Q: How does a nanobody grip a stretch of β-sheet where hydrophobic side chains lie among glutamates, whose charges are costly to bury without partners? That is the problem on this DUF4783 domain-containing protein from unclassified Bacteroidota.

The target is: MPYINRNIQIITNKGILRIVVLMFFSTLLFNNNMQGQSINEIKTQCIKALQTNNIDNFVSTFSNPIEIALPEKENSYSKIQAQEVMRKFLKENKTKSFKVKQSGKSTGGSEFVIAILKTESNIEYQLYLLITNSDNKANLHLVEFELNDE

The starting nanobody is: DVQLVESGGGLVHPGGSLRLSCAASGRTSSLKTMGWFRQAPGKDREFVAAIQLKEGGTYYADSVQGRFTISRDNDKNSVYLQMNSLKPEDTAVYYCAAGRFRYRVNFPEVYNYWGRGTQVTVSS

Predicted complex (target, then binder):
């Protein structure tokens, strides 16, 4: 078969073998050095996304699955379902002001953010975000909005 | 703007019972969860029990499961901790806590308001 001879010649050629080894080594280096965003990067991204009404940048942080709790609705959603739910909620609840009240480590190595979000319609929410590492990648694992009314 | 007042602490023999009460006053309409934490001398504050005020879900630390019962008064902003089969290791200051989140109720960061505490002593 011509393919076997050409493939063997390509594989055993010193120059081609070096190219294949370099590509394999580069792939291993990329795999070994390719990491998802850190907890701090995801935390900062979530905060900035909510502050600037960048819905896409917020929902891109979601784990699969993710826990969503809204004032009248809660569920464990797939990432795609959660993005649809949160896009609707955030389109109806655009941020006017956002104030981080507290952030820190939770038990088990996760990190949390507690914030007050006031909407353009003057509805005020207390917000809890939980960011966790899973498989070398940090994601938003739980988001809870609760009415902060009086 | 929310005040929590604990009562019902005291001295009891092992195997005895106590009932703690926590009255919440002020701007309570936004509260979602109330619970109890405890702190023994030289130890970190630890979760004991919590109740979701609307949904009614109850949560307990493993060390008190089956012995303690958290409940609420439907007509008042009060929660109760019935503590049965008390042991010397239950000796601690018990703190009432209230928060505006429904999730992660065993973590102290979700509680916005804390009482001053009531002492429970179980003496052998």
């Amino acid at each position: 078969m011509p393919y076997i001879n050409r493939n063997i010649q390509i594989i055993t050629n010193k120059g081609i073998l070096r190219i294949v080894v370099l590509m394999f080594f580069s792939t291993l280096l990329f795999n070994n050095n390719m990491q998802g965003q850190s907890i701090n990067e995801i935390k900062t991204q979530c905060i900035k996304a909510l502050q600037t009404n960048n819905i896409d940048n917020f929902v891109s942080t979601f784990s699969n699955p993710i826990e969503i709790a809204l004032p009248e609705k809660e569920n464990s959603y797939s990432k795609i379902q959660a993005q649809e739910v949160m896009r609707k909620f955030l389109k109806e609840n655009k941020t006017k002001s956002f104030k981080v009240k507290q952030s820190g480590k939770s038990t088990g190595g996760s990190e949390f953010v507690i914030a007050i979000l006031k909407t353009e319609s003057n509805i005020e929410y207390q917000l809890y975000l939980l960011i966790t590492n899973s498989d070398n990648k940090a994601n938003l694992h739980l988001v809870e909005f609760e009415l902060n009314d009086e | 703007d929310v005040q929590l007042v604990e009562s019902g602490g005291g001295l009891v023999h092992p195997g005895g019972s106590l009932r703690l009460s926590c009255a919440a006053s002020g701007r309570t309409s936004s509260l979602k969860t109330m619970g109890w934490f405890r702190q023994a001398p030289g130890k970190d504050r630890e979760f004991v029990a919590a109740i979701q005020l609307k949904e009614g879900g109850t949560y307990y630390a493993d060390s008190v499961q089956g012995r303690f019962t958290i409940s609420r008064d439907n007509d008042k902003n009060s929660v109760y901790l019935q503590m049965n089969s008390l042991k010397p290791e239950d000796t601690a200051v018990y703190y009432c806590a209230a928060g505006r989140f429904r999730y992660r109720v065993n973590f102290p960061e979700v509680y916005n308001y804390w009482g001053r505490g009531t002492q429970v002593t179980v003496s052998s």

A: It begins mainly with CDR3, helped by CDR1. Numbering runs sequentially along each chain, without an antibody scheme. All structures and binding effects here are computed, not measured.

Q: Take R27G/F101Y/R102N/F107L. Binder R27 touches target E150, F101 the patch around I114 and Y128, and F107 T107, while R102 pairs with target E74 and E146. Would I regret ordering it?

A: Probably; predicted binding gets far worse, with no reliable pose. Losing the salt bridges may contribute, but four replacements share the blame.

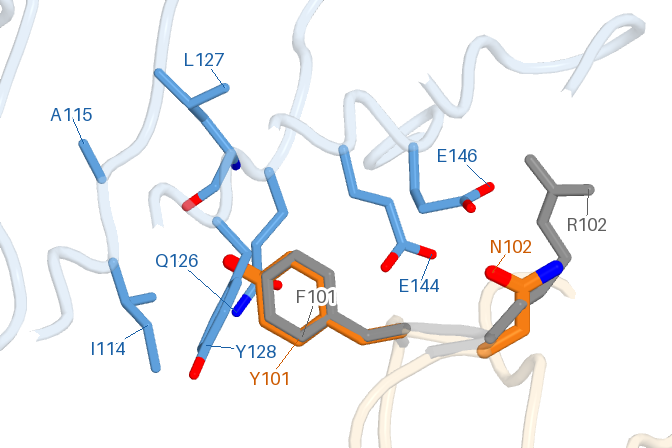
F101Y/R102N is overlaid on the earlier pose near target I114, Y128 and E146, with old side chains gray, new ones orange and target residues blue. Dashes in these pictures mark polar contacts in a single prediction; a bond that most other predictions lack is treated as absent in the text.

Q: Binder Y103 hydrogen-bonds to target E74, and E109 to target S106 and Y128. Does Y103L/E109P gain affinity?

A: Yes, predicted affinity improves, making this the running best. L103 keeps a backbone hydrogen bond to target E144 and adds packing against E67 and L142. P109 retains only the contact with target F112. Nonpolar packing may outweigh the lost hydrogen bonds, though neither replacement is isolated.

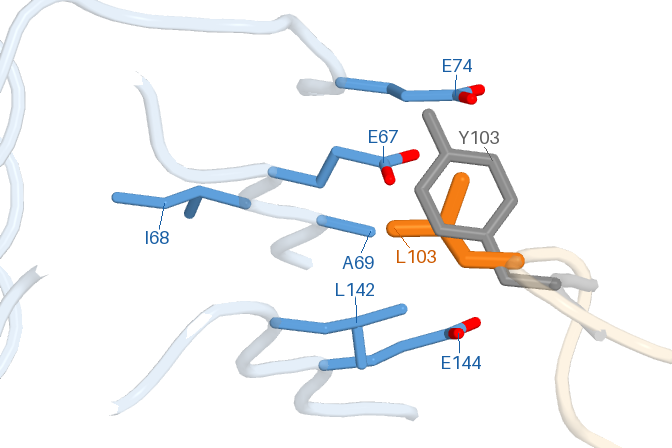
Y103L is shown among target E67, A69, E74, L142 and E144.

Q: Binder F101 lies against target I114, Q126, L127, Y128, E144 and E146, and F107 against target S106, F112 and Y128. Does F101I/F107I push affinity up or down?

A: Far down, in the prediction, and the pose becomes uncertain. Branched isoleucines may fit poorly where flat rings lie across the sheet.

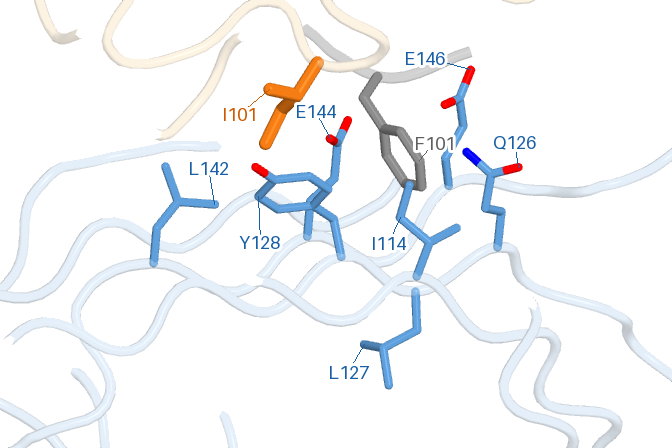
F101I is shown with target I114, Q126 and Y128.

Q: Binder R104 pairs with target E67 and leans on Y128, L130 and L142; F107 also touches target Y128. Does R104L/F107S strengthen or weaken the complex?

A: It greatly weakens the modelled complex, leaving no dependable pose. Shrinking two neighbors of target Y128 together may remove too much packing.

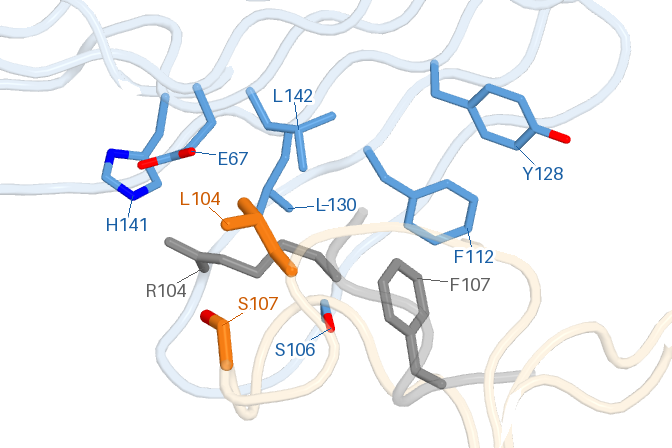
R104L/F107S is shown with target E67, F112, Y128 and L130.

Q: Binder S30 grazes target D149 and E150, while R100 contacts target Q126, N148 and E150. Does S30G/R100Y loosen the hold?

A: No, the predicted hold is about the same, so the running best stays. The pose changes, with Y100 against target Q102, F112, I114 and Y128 and G30 lacking a lasting partner. New packing may offset lost polar contacts.

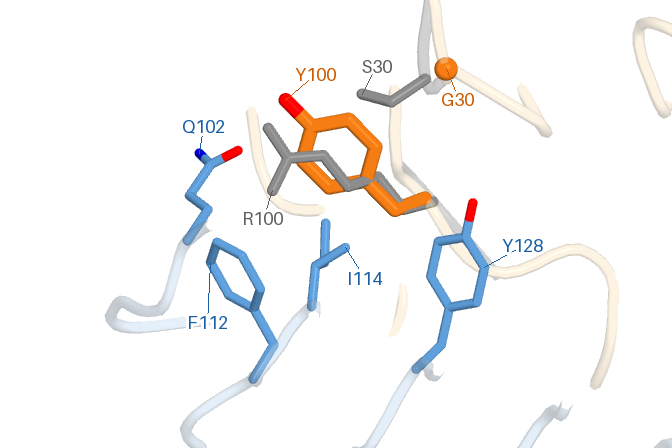
R100Y/S30G is shown with the old binder overlaid on the new pose, near target Q102, F112, I114 and Y128.

Q: Binder R27 and R100 both reach target E150, while L103 and R104 meet target E67 and L142. How does R27L/R100S/L103Y/R104K compare with the running best?

A: Its computed affinity falls far short. In an altered pose, L27 loses contact, S100 only brushes the target, Y103 meets target A69, E74 and E144, and K104 meets target E67 and H141. Removing three arginines beside an acidic surface may be costly.

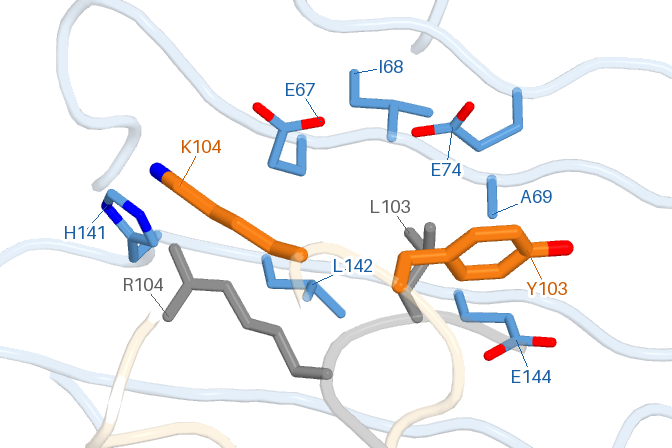
L103Y/R104K is shown with target E67, E74, H141 and E144.

Q: Binder S29 skims target E150, and F101 covers its broad patch. Would I regret ordering S29D/F101L?

A: Probably; expected binding is much worse. L101 misses target I114 and L127, and D29 has no stable contact. Leucine may be too small, although added negative charge near the target's acidic end could also matter.

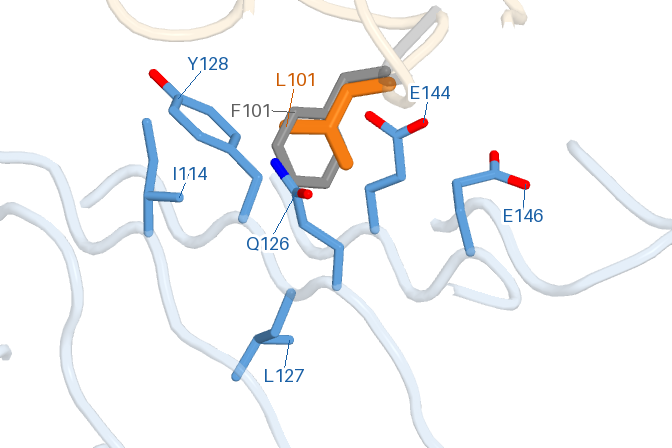
F101L is shown with target I114, Q126, L127 and Y128.

Q: Is S30N/F101Y/R104E/P109E a gain in affinity? Binder S30 lies near target D149, F101 and R104 touch target Y128, and P109 rests on target F112.

A: No, predicted affinity drops sharply, and no clear pose emerges. Two more glutamates may be repelled, or tyrosine's hydroxyl may fit badly.

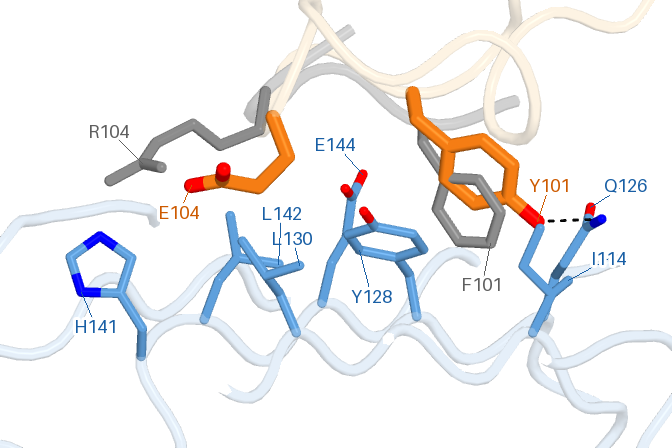
F101Y/R104E is shown with target I114, Y128, L130 and E144.

Q: Binder R27 touches target E150, K32 pairs with target E146, and F107 and P109 share target F112. Which way does R27G/K32R/F107T/P109E move affinity?

A: Steeply down, as modelled. The pose is unreliable, so lost nonpolar cover over target F112 is only a guess.

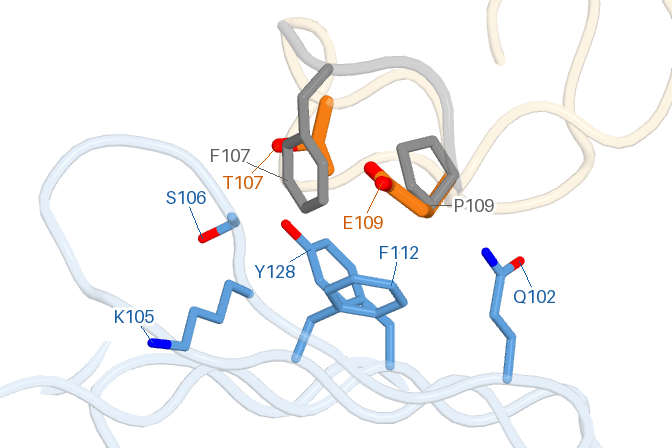
P109E/F107T is overlaid on the earlier pose near target S106, F112 and Y128.

Q: Binder F101, R104 and P109 pack around target Y128 and F112, while R102 bridges target E74 and E146. Does F101V/R102K/R104Y/P109I strengthen or weaken the complex?

A: It is predicted to weaken it severely, with no settled pose. Valine covers less than phenylalanine, and lysine may not reproduce arginine's spread of hydrogen bonds.

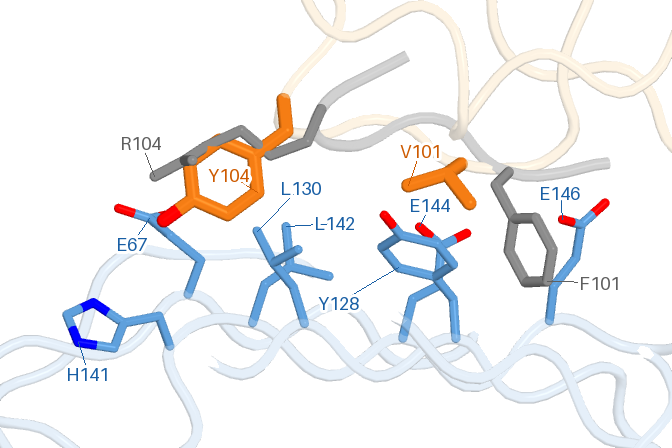
R104Y/F101V is shown with target E67, Y128, L130 and E146.

Q: Does M34A/Q52R/R100I/R104D reduce the hold? Binder M34 has no regular target contact, Q52 in CDR2 grazes target E74, and R100 and R104 pair with target E150 and E67, respectively.

A: No, the predicted hold becomes firmer, and this becomes the running best. R52 forms a salt bridge with target E74, I100 lies against target Q126 and E146, and D104 hydrogen-bonds to target Y128. A34 stays out of contact. The new interactions may repay the two lost salt bridges, but the credit is shared.

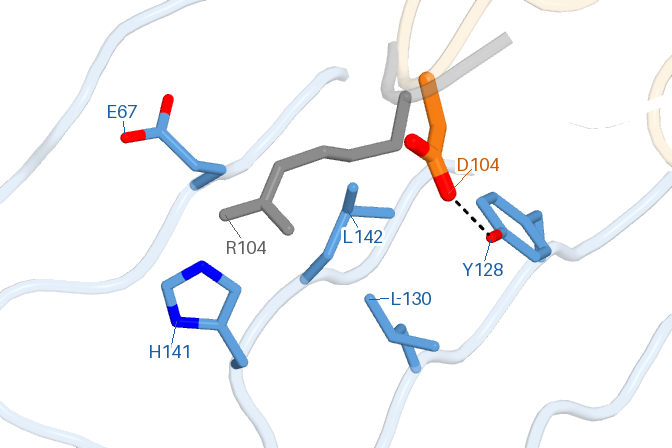
R104D is shown with target E67, Y128, L130 and L142.

Q: Binder R102 bridges target E74 and E146, D104 and V110 touch target Y128, and P109 touches target F112. How does R102Y/D104W/P109M/V110I compare with the running best?

A: It falls well short in predicted affinity, without a trustworthy pose. Tyrosine cannot form those salt bridges, and the bulkier neighbors may crowd the loop.

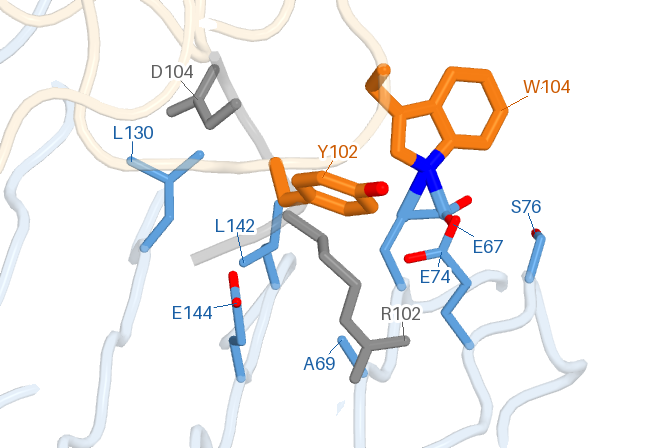
R102Y/D104W is shown with target E67, E74, L142 and E144.

Q: Binder K32, I100 and F101 all contact target E146, and F107 covers target F112. Would I regret ordering K32L/I100M/F101Y/F107D?

A: Probably; computed binding gets far worse, and the placement is uncertain. Losing a salt bridge while adding an acid may suit this surface poorly.

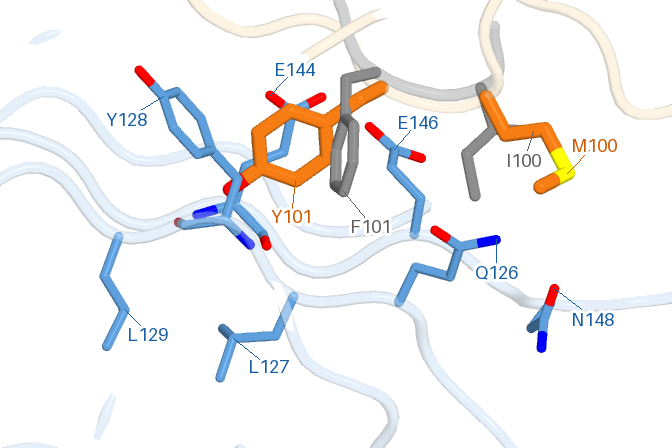
F101Y/I100M is overlaid on the earlier pose near target Q126, Y128 and E146.

Q: Binder R52 pairs with target E74, and F101 sits against target I114 and Y128. Does R52K/F101N gain affinity?

A: No, it greatly reduces predicted affinity, leaving no convincing pose. Lysine keeps the charge, so small, polar asparagine seems the likelier cause.

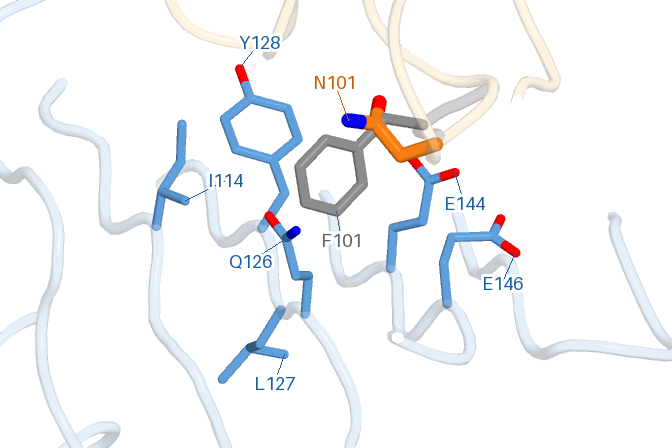
F101N is overlaid on the earlier pose near target I114, Q126 and Y128.

Q: Binder I100 touches target Q126 and E146, and F107 touches target S106, F112 and Y128. Does I100V/F107S push affinity up or down?

A: Neither, the prediction suggests, so the running best stays. V100 keeps target Q126, S107 makes only glancing contact, and binder L103 adds target I68. The ring at 107 appears dispensable in this setting.

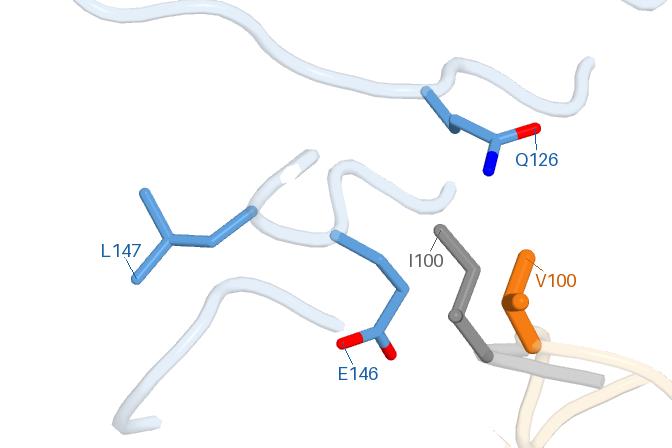
I100V is shown with target Q126, E146 and L147.

Q: Binder S30, R52, I100 and F107 contact target D149, E74, Q126 and F112, respectively. Does S30G/R52K/I100L/F107H strengthen or weaken the complex?

A: It weakens the modelled complex. K52 keeps the salt bridge and H107 hydrogen-bonds to target Y128, but G30 and L100 lose target D149 and E146. Thinner packing may explain it.

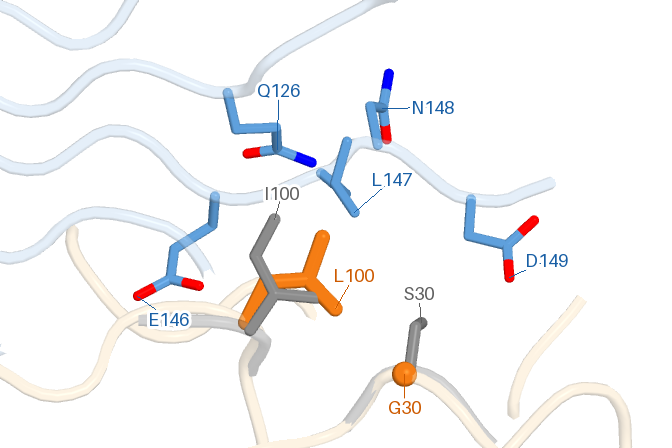
I100L/S30G is shown with target Q126, E146 and D149.

Q: Which design comes out best overall?

A: The one combining Y103L/E109P with M34A/Q52R/R100I/R104D, predicted to bind far better than the start, with a confidently modelled interface.

Its sequence is: DVQLVESGGGLVHPGGSLRLSCAASGRTSSLKTAGWFRQAPGKDREFVAAIRLKEGGTYYADSVQGRFTISRDNDKNSVYLQMNSLKPEDTAVYYCAAGIFRLDVNFPPVYNYWGRGTQVTVSS

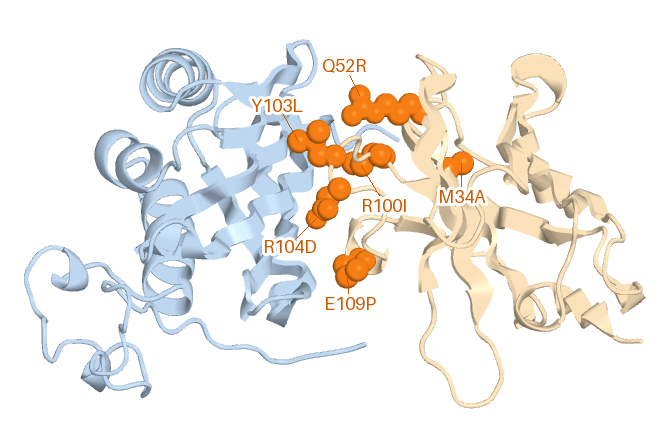
The whole complex shows the target pale blue, the binder pale orange and side chains differing from the start as orange spheres.

Q: What does this target want from a binder?

A: The predictions favor a CDR3 core of phenylalanine at 101 over target I114 and Y128, arginine at 102 between target E74 and E146, and leucine at 103, with the latter two backbones hydrogen-bonded to target E144. Around it, the favored design has positive K32 and R52 facing target glutamates, aliphatic I100 against target Q126, and P109 on target F112. Binder 104 need not be positive, and 107 can sometimes be small.

The predictions argue against replacing binder F101, even with tyrosine, or R102. Every design that does so fares far worse, although each also carries other replacements.